Client: The target is a sulphur oxidation protein SoxZ domain-containing protein from Burkholderiales bacterium RIFCSPHIGHO2_12_FULL_69_20: MRTLIHGTDTLKRGVPGELRITLGHPMENGMRHDGYGNVVPRSIATRFECKLDGVLVLAADLYPAVAANPYIALWVRADGPGTLSFEWWGDWGFHHRETRAIQPT

The starting antibody Fv, numbered sequentially along each chain, is: VH: QVQLVQSGAEVKKPGSSVKVSCKASGYNFTLIEMHWVRQAPGQGLEWMGWIEPLYGRTQYNEKFKGRVTITADKSTSTAYMELSSLRSEDTAVYYCARRGNGRMYWGQGTTVTVSS VL: DIQMTQSPSSLSASVGDRVTITCKASQNVDTVLAWYQQKPGKAPKSLISSASILLSGVPSRFSGSGSGTDFTLTISSLQPEDFATYFCQQDYSSSWTFGQGTKVEIK

Here is the predicted structure of the unmutated complex.
Amino acid sequence: MRTLIHGTDTLKRGVPGELRITLGHPMENGMRHDGYGNVVPRSIATRFECKLDGVLVLAADLYPAVAANPYIALWVRADGPGTLSFEWWGDWGFHHRETRAIQPT
Amino acid sequence: QVQLVQSGAEVKKPGSSVKVSCKASGYNFTLIEMHWVRQAPGQGLEWMGWIEPLYGRTQYNEKFKGRVTITADKSTSTAYMELSSLRSEDTAVYYCARRGNGRMYWGQGTTVTVSS
Amino acid sequence: DIQMTQSPSSLSASVGDRVTITCKASQNVDTVLAWYQQKPGKAPKSLISSASILLSGVPSRFSGSGSGTDFTLTISSLQPEDFATYFCQQDYSSSWTFGQGTKVEIK
């Protein structure tokens, strides 16, 4: 599982609603050695974007100090139906995108 | 009110390039993805790609990779789509479009005719 | 890419008929699917968001249903202004794809 997303089904029209997003990612910081003494190469998520209908809601840069399975809480206001997108980029060409249709009540 | 106003019709020869503009008003151009979609005569809609004007981030349909370039000028709230190495099958109406409020907002379309 | 296949490609109908158009996705798109109406010489007009949400200003005779891979647009009682081409579109993946369209013609 790459991304856990909570809060998209409880949004109310015109009211800021909290979204809680977790990326399933090890966030290998480049400082660890394996069982053979070799440095394990850095492999982190470096960027997250949340958009509502292509409108940027939040952008975040991530750094090697961020622990495994990064967690982001953000607030979104929606006045009607739409599509949320959640995108992650990272080292070694890592790219992950998820979408959720929303129907604020 | 959201408005997307495109440049005028163009007639081009095979092998040349075309650059279509899309001037946006009535919203914050910088924060919103702008998409390009084309429609050949009698055919369906074909997505070409998009740009995020704030960061200049783009994504293209692999069909057009290497021939399409999408750019944005934040100071004039104008997006551009350039298609190179034109062929007769590139004859189409080209649209800019943005999403919002669960719907799509379209430019008026720009007819590009490629003929020898 | 996620391929969208519409059925039928065209149909002839009379005013008052019930019209059903289907759209099949090659992969799961959840409910992240839109329906559009397009008349000749015009840009498409949005009808349905999120598979089933009727947009404001769109007549209540239009409805949408489905999730996953199979979707339906229904016009309960066809009106003269409904003779047009209809498209589905997925926005689930990072690349948009559209159905090939269904032309609804007067019988």

Consultant: All the structures and binding effects we discuss are computed predictions, not measurements.

Client: What does the first trial, light-chain Tyr92Ser in CDR-L3, do?

Consultant: It scores below the starting design. The tyrosine's backbone hydrogen-bonds to target Arg97 and Thr99, whereas serine only grazes them. Since those bonds come from the backbone, the ring may help indirectly, by holding the loop in position.

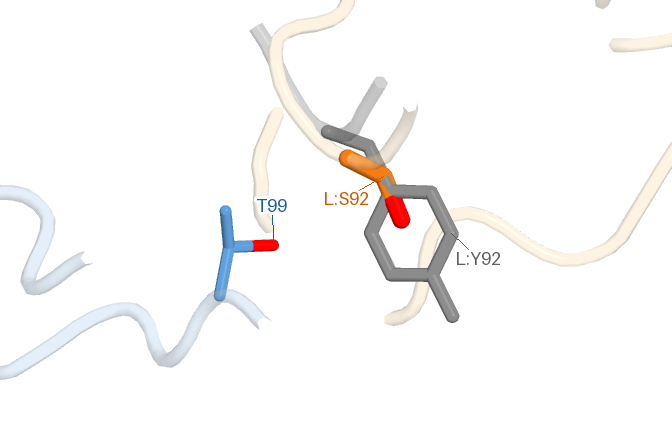
Light-chain Tyr92Ser beside target Thr99, with the old side chain gray, the new one orange and the target blue. The close-ups each come from a single predicted structure, whose polar contacts are dashed; the discussion ignores those that don't recur across predictions.

Client: And light-chain Tyr92Asn, at the same position?

Consultant: The predicted effect is strongly negative. The antibody has no reliable placement on the target, so asparagine's contacts are unknown. Neither small polar residue stands in for tyrosine, and the starting design remains the current lead.

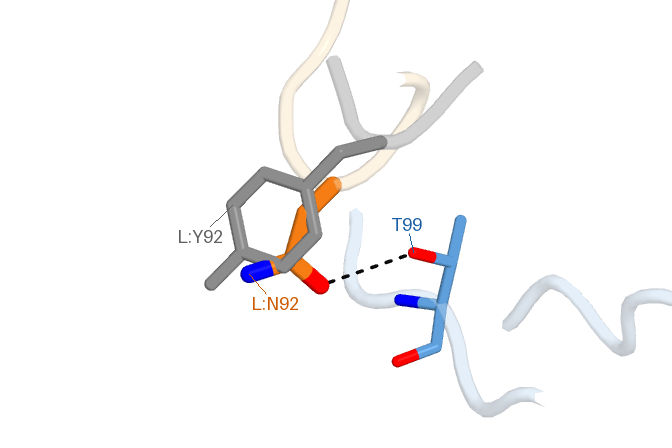
Light-chain Tyr92Asn beside target Thr99.

Client: How does heavy-chain Arg99Thr fare in CDR-H3?

Consultant: It is predicted to bind worse than the current lead. Arginine rests against target Asp53. Threonine keeps that contact and adds a hydrogen bond to the aspartate's backbone, but the backbone bond between heavy-chain Gly102 and target Pro81 disappears. The local gain seems to be outweighed by a disturbance further along the loop.

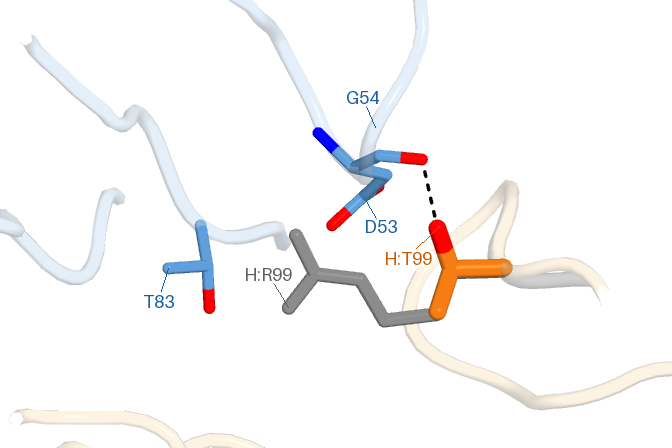
Heavy-chain Arg99Thr with target Asp53, Gly54 and Thr83.

Client: What about heavy-chain Ile32Met in CDR-H1?

Consultant: This swap scores below the current lead. Both side chains lie against target Val55, so the contacts don't explain the drop. Possibly the longer, more flexible methionine fits less neatly than a branched residue.

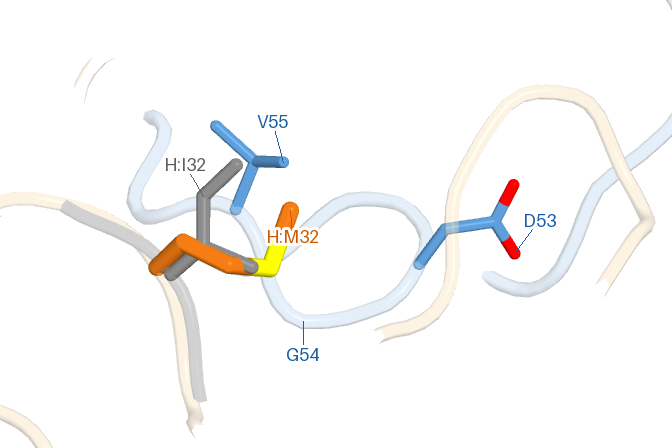
Heavy-chain Ile32Met with target Asp53, Gly54 and Val55.

Client: In CDR-H2, what comes of heavy-chain Tyr55Gln?

Consultant: Predicted binding is about the same, and the current lead keeps tyrosine. That residue both leans on target Arg47 and hydrogen-bonds to it. Glutamine retains the packing without the bond, which suggests the bond contributes little.

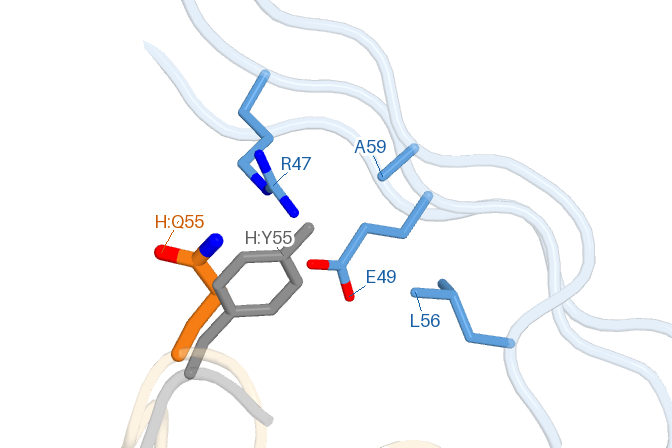
Heavy-chain Tyr55Gln with target Arg47, Glu49, Leu56 and Ala59.

Client: And heavy-chain Arg57Trp, in the same loop?

Consultant: It scores far below the current lead, with no dependable bound arrangement. Arginine forms a salt bridge with target Glu49 and lies against target Trp89, though it also sits near the target's positive Arg47. Tryptophan removes the charge and adds a rigid, bulky ring, and either could be responsible.

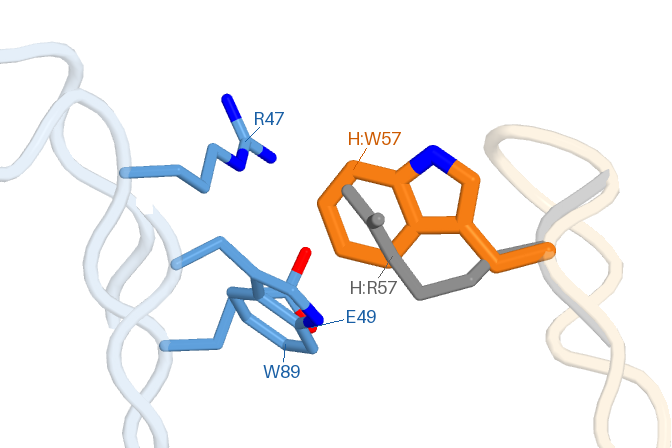
Heavy-chain Arg57Trp, laid onto the earlier design's pose, with target Arg47, Glu49 and Trp89.

Client: What happens with light-chain Val32Gln in CDR-L1?

Consultant: The variant is predicted to bind far worse. Valine sits against target Thr83, while the glutamine complex is too uncertain to interpret. A compact nonpolar side chain may suit this strand surface better than a long polar one.

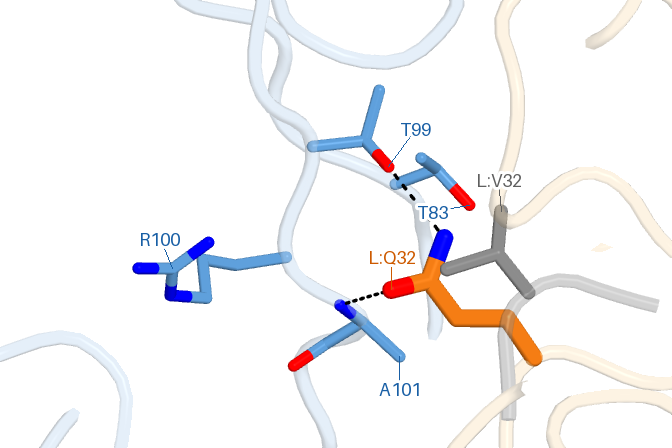
Light-chain Val32Gln with target Thr83, Thr99, Arg100 and Ala101.

Client: How about heavy-chain Glu33Gln in CDR-H1?

Consultant: Its predicted effect is large and negative, leaving no trustworthy pose. Glutamate makes a salt bridge with target Lys51, touches both it and target Gly54, and shares a backbone hydrogen bond with that glycine. Glutamine has nearly the same shape but is neutral, which points to the charge as the important feature.

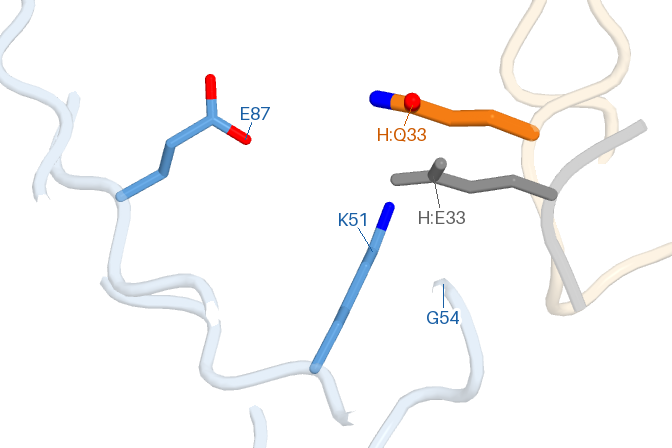
Heavy-chain Glu33Gln with target Lys51, Gly54 and Glu87.

Client: What does light-chain Ile53Ala do in CDR-L2?

Consultant: It scores above the current lead and is carried forward. Alanine keeps isoleucine's contacts with target Pro81 and Gln103, and the gains appear nearby. Light-chain Val32 now meets target Ala101, while light-chain Ser50 hydrogen-bonds to the backbone of target Ile102 and, through its own backbone, to target Gln103. Trimming the side chain plausibly lets the light chain settle closer.

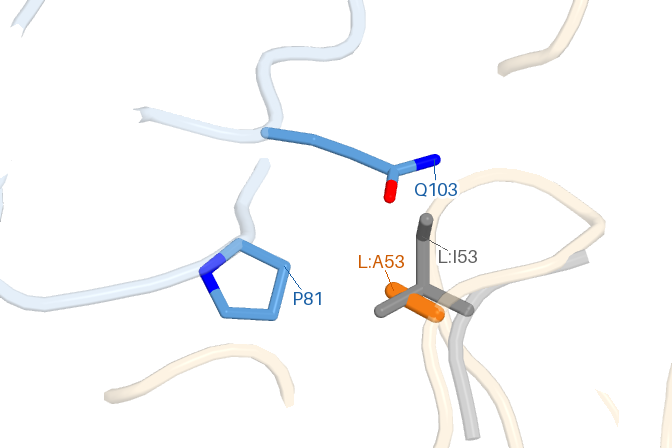
Light-chain Ile53Ala with target Pro81 and Gln103.

Client: On that background, what about heavy-chain Gly100Gln in CDR-H3?

Consultant: The predicted effect is roughly neutral, so glycine stays. Either residue only brushes target Asp53, and the added side chain finds no new partner.

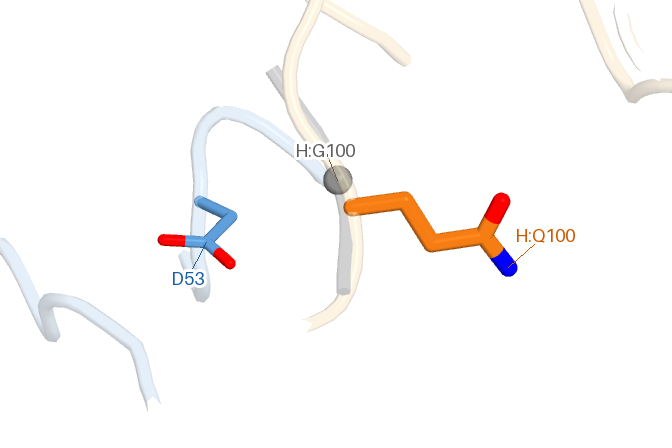
Heavy-chain Gly100Gln beside target Asp53.

Client: And heavy-chain Gly102Ser, two residues along?

Consultant: That swap scores far below the current lead. Glycine's backbone hydrogen-bonds to target Asp53 and to the backbone of target Pro81, whereas serine yields no convincing complex. There may be no room for a side chain here, or the loop may need backbone angles that glycine adopts most easily.

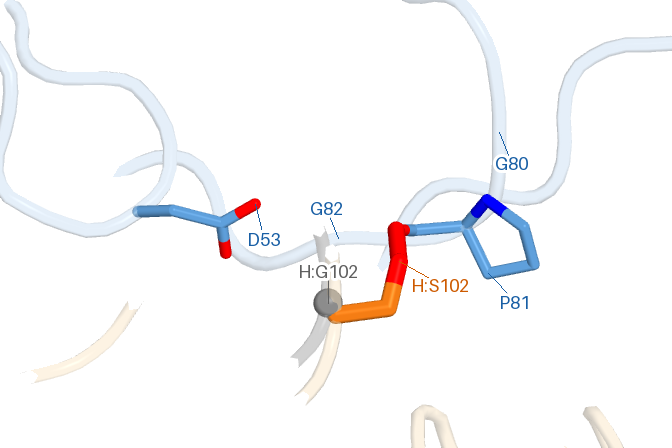
Heavy-chain Gly102Ser with target Asp53, Gly80, Pro81 and Gly82.

Client: Back in CDR-H2, how does heavy-chain Tyr55Asp do?

Consultant: It scores about level with the current lead and is not kept. Aspartate gives up tyrosine's contacts with target Arg47 and sits near the target's negative Glu49, while heavy-chain Glu52 is relieved of its own like-charge pairing with that residue. Heavy-chain Arg57 loses contact with target Trp89 and nears the target's positive Lys51, and heavy-chain Arg99 loses a salt bridge to target Asp53. These mostly unfavorable-looking changes don't explain the even outcome.

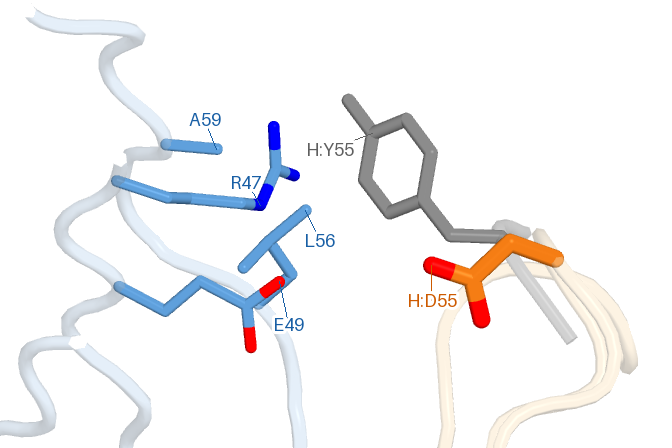
Heavy-chain Tyr55Asp with target Arg47, Glu49, Leu56 and Ala59.

Client: What is the result for heavy-chain Glu33Thr in CDR-H1?

Consultant: It is predicted to bind much worse, and its position on the target is unresolved. Short, neutral threonine cannot reproduce glutamate's salt bridge to target Lys51. Together with the glutamine trial, this suggests the site needs a negative charge.

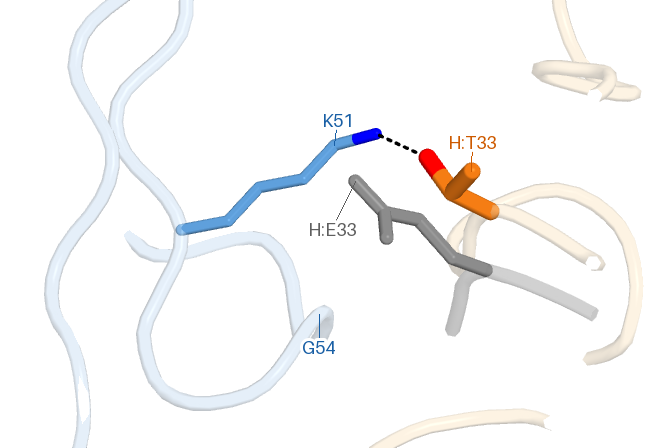
Heavy-chain Glu33Thr with target Lys51 and Gly54.

Client: And its neighbor, heavy-chain Ile32Thr?

Consultant: The predicted effect is positive, and this swap joins light-chain Ile53Ala in the current lead. Threonine rests on target Val55 as isoleucine does, and heavy-chain Leu31 gains packing against target Leu56, its backbone hydrogen-bond partner. Threonine keeps isoleucine's branching near the backbone but is smaller, which may let the loop lie closer to the target strand. That reading also fits the poorer result with the longer methionine.

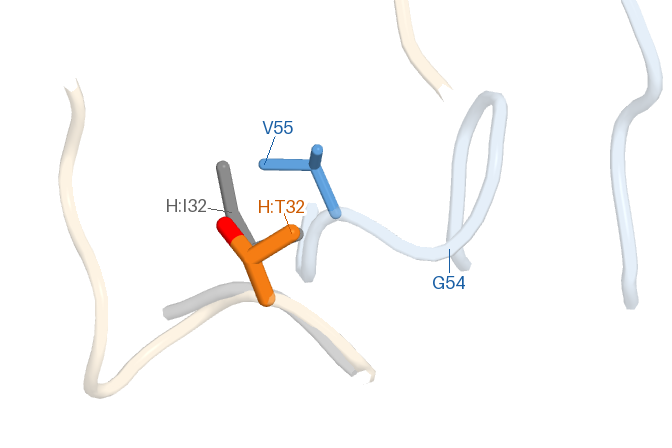
Heavy-chain Ile32Thr with target Gly54 and Val55.

Client: With both swaps in place, what does light-chain Val32Gln do?

Consultant: It scores below the current lead, so valine stays. Valine touches target Thr83 and Ala101, while glutamine keeps the latter contact and hydrogen-bonds to target Thr99. Light-chain Asp91 gains a hydrogen bond to target Thr83 but loses its salt bridge with target Arg97. Also gone are the bonds from light-chain Ser50 to target Ile102 and from the light-chain Tyr92 backbone to target Thr99. Glutamine appears to make its bond at its neighbors' expense.

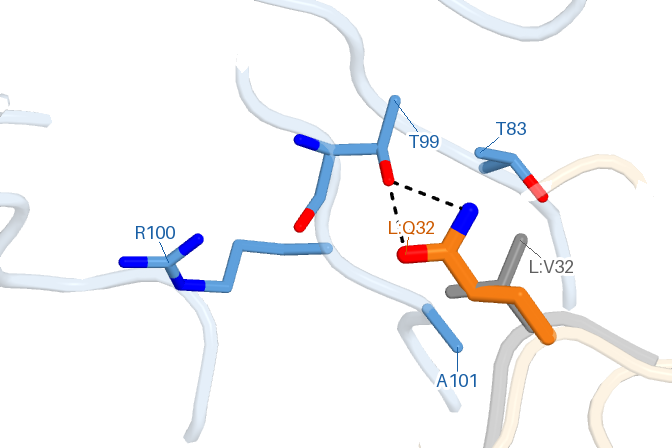
Light-chain Val32Gln with target Thr83, Thr99, Arg100 and Ala101.

Client: What about light-chain Thr31Ser, also in CDR-L1?

Consultant: Predicted binding hardly changes, and threonine is retained. Both residues make only glancing contact with target Ala101, so threonine's extra methyl group probably matters little.

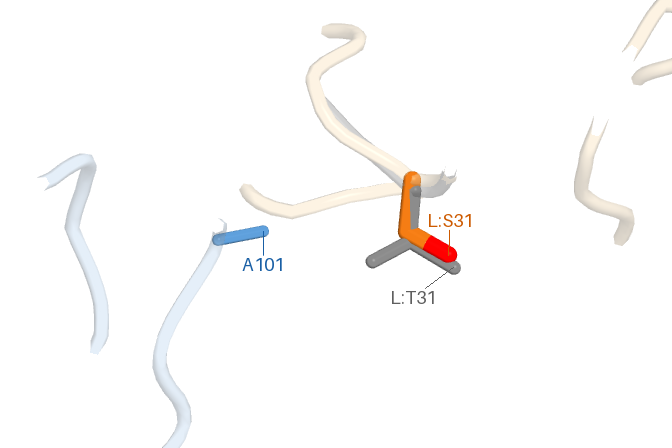
Light-chain Thr31Ser beside target Ala101.

Client: Which design is best overall?

Consultant: The one carrying light-chain Ile53Ala and heavy-chain Ile32Thr. It is predicted to bind far better than the start, and its modelled interface is confident. Its sequence is: VH: QVQLVQSGAEVKKPGSSVKVSCKASGYNFTLTEMHWVRQAPGQGLEWMGWIEPLYGRTQYNEKFKGRVTITADKSTSTAYMELSSLRSEDTAVYYCARRGNGRMYWGQGTTVTVSS VL: DIQMTQSPSSLSASVGDRVTITCKASQNVDTVLAWYQQKPGKAPKSLISSASALLSGVPSRFSGSGSGTDFTLTISSLQPEDFATYFCQQDYSSSWTFGQGTKVEIK

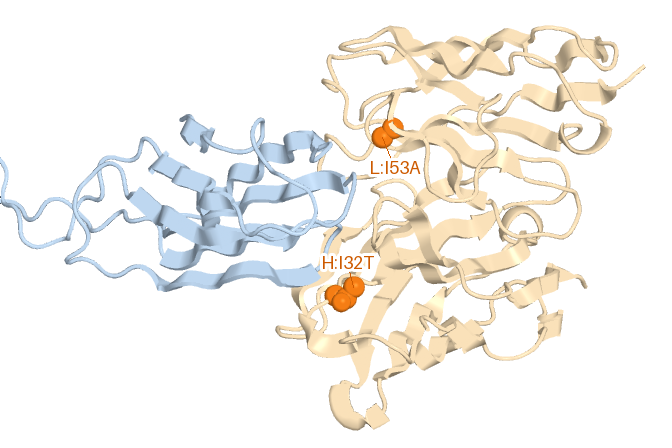
The whole final complex, with the target pale blue, the binder pale orange and the side chains from light-chain Ile53Ala and heavy-chain Ile32Thr as orange spheres.

Client: So what does this target want from a binder?

Consultant: The predictions favor matched charges and close backbone contact. On the heavy chain, that means acidic Glu33 facing target Lys51, basic Arg57 by target Glu49 and Trp89, Arg99 against target Asp53, and Gly102 left free of a side chain by target Pro81. On the light chain, they favor compact Val32 against target Thr83 and Ala101, and aromatic Tyr92, whose backbone bonds to target Arg97 and Thr99. Salt bridges also join heavy-chain Glu52 to target Lys51 and light-chain Asp91 to target Arg97, though no swap tests them directly.

The predicted gains come from smaller side chains that keep their own contacts while neighbors add more: alanine at light-chain 53 and threonine at heavy-chain 32. Heavy-chain 55 and 100 and light-chain 31 tolerate the swaps tried, without benefit. The predictions argue against neutralizing heavy-chain Glu33, exchanging either of those heavy-chain arginines for the uncharged residues tried, replacing light-chain Tyr92 with a small polar residue, or adding side-chain length at heavy-chain 102 or at position 32 of either chain.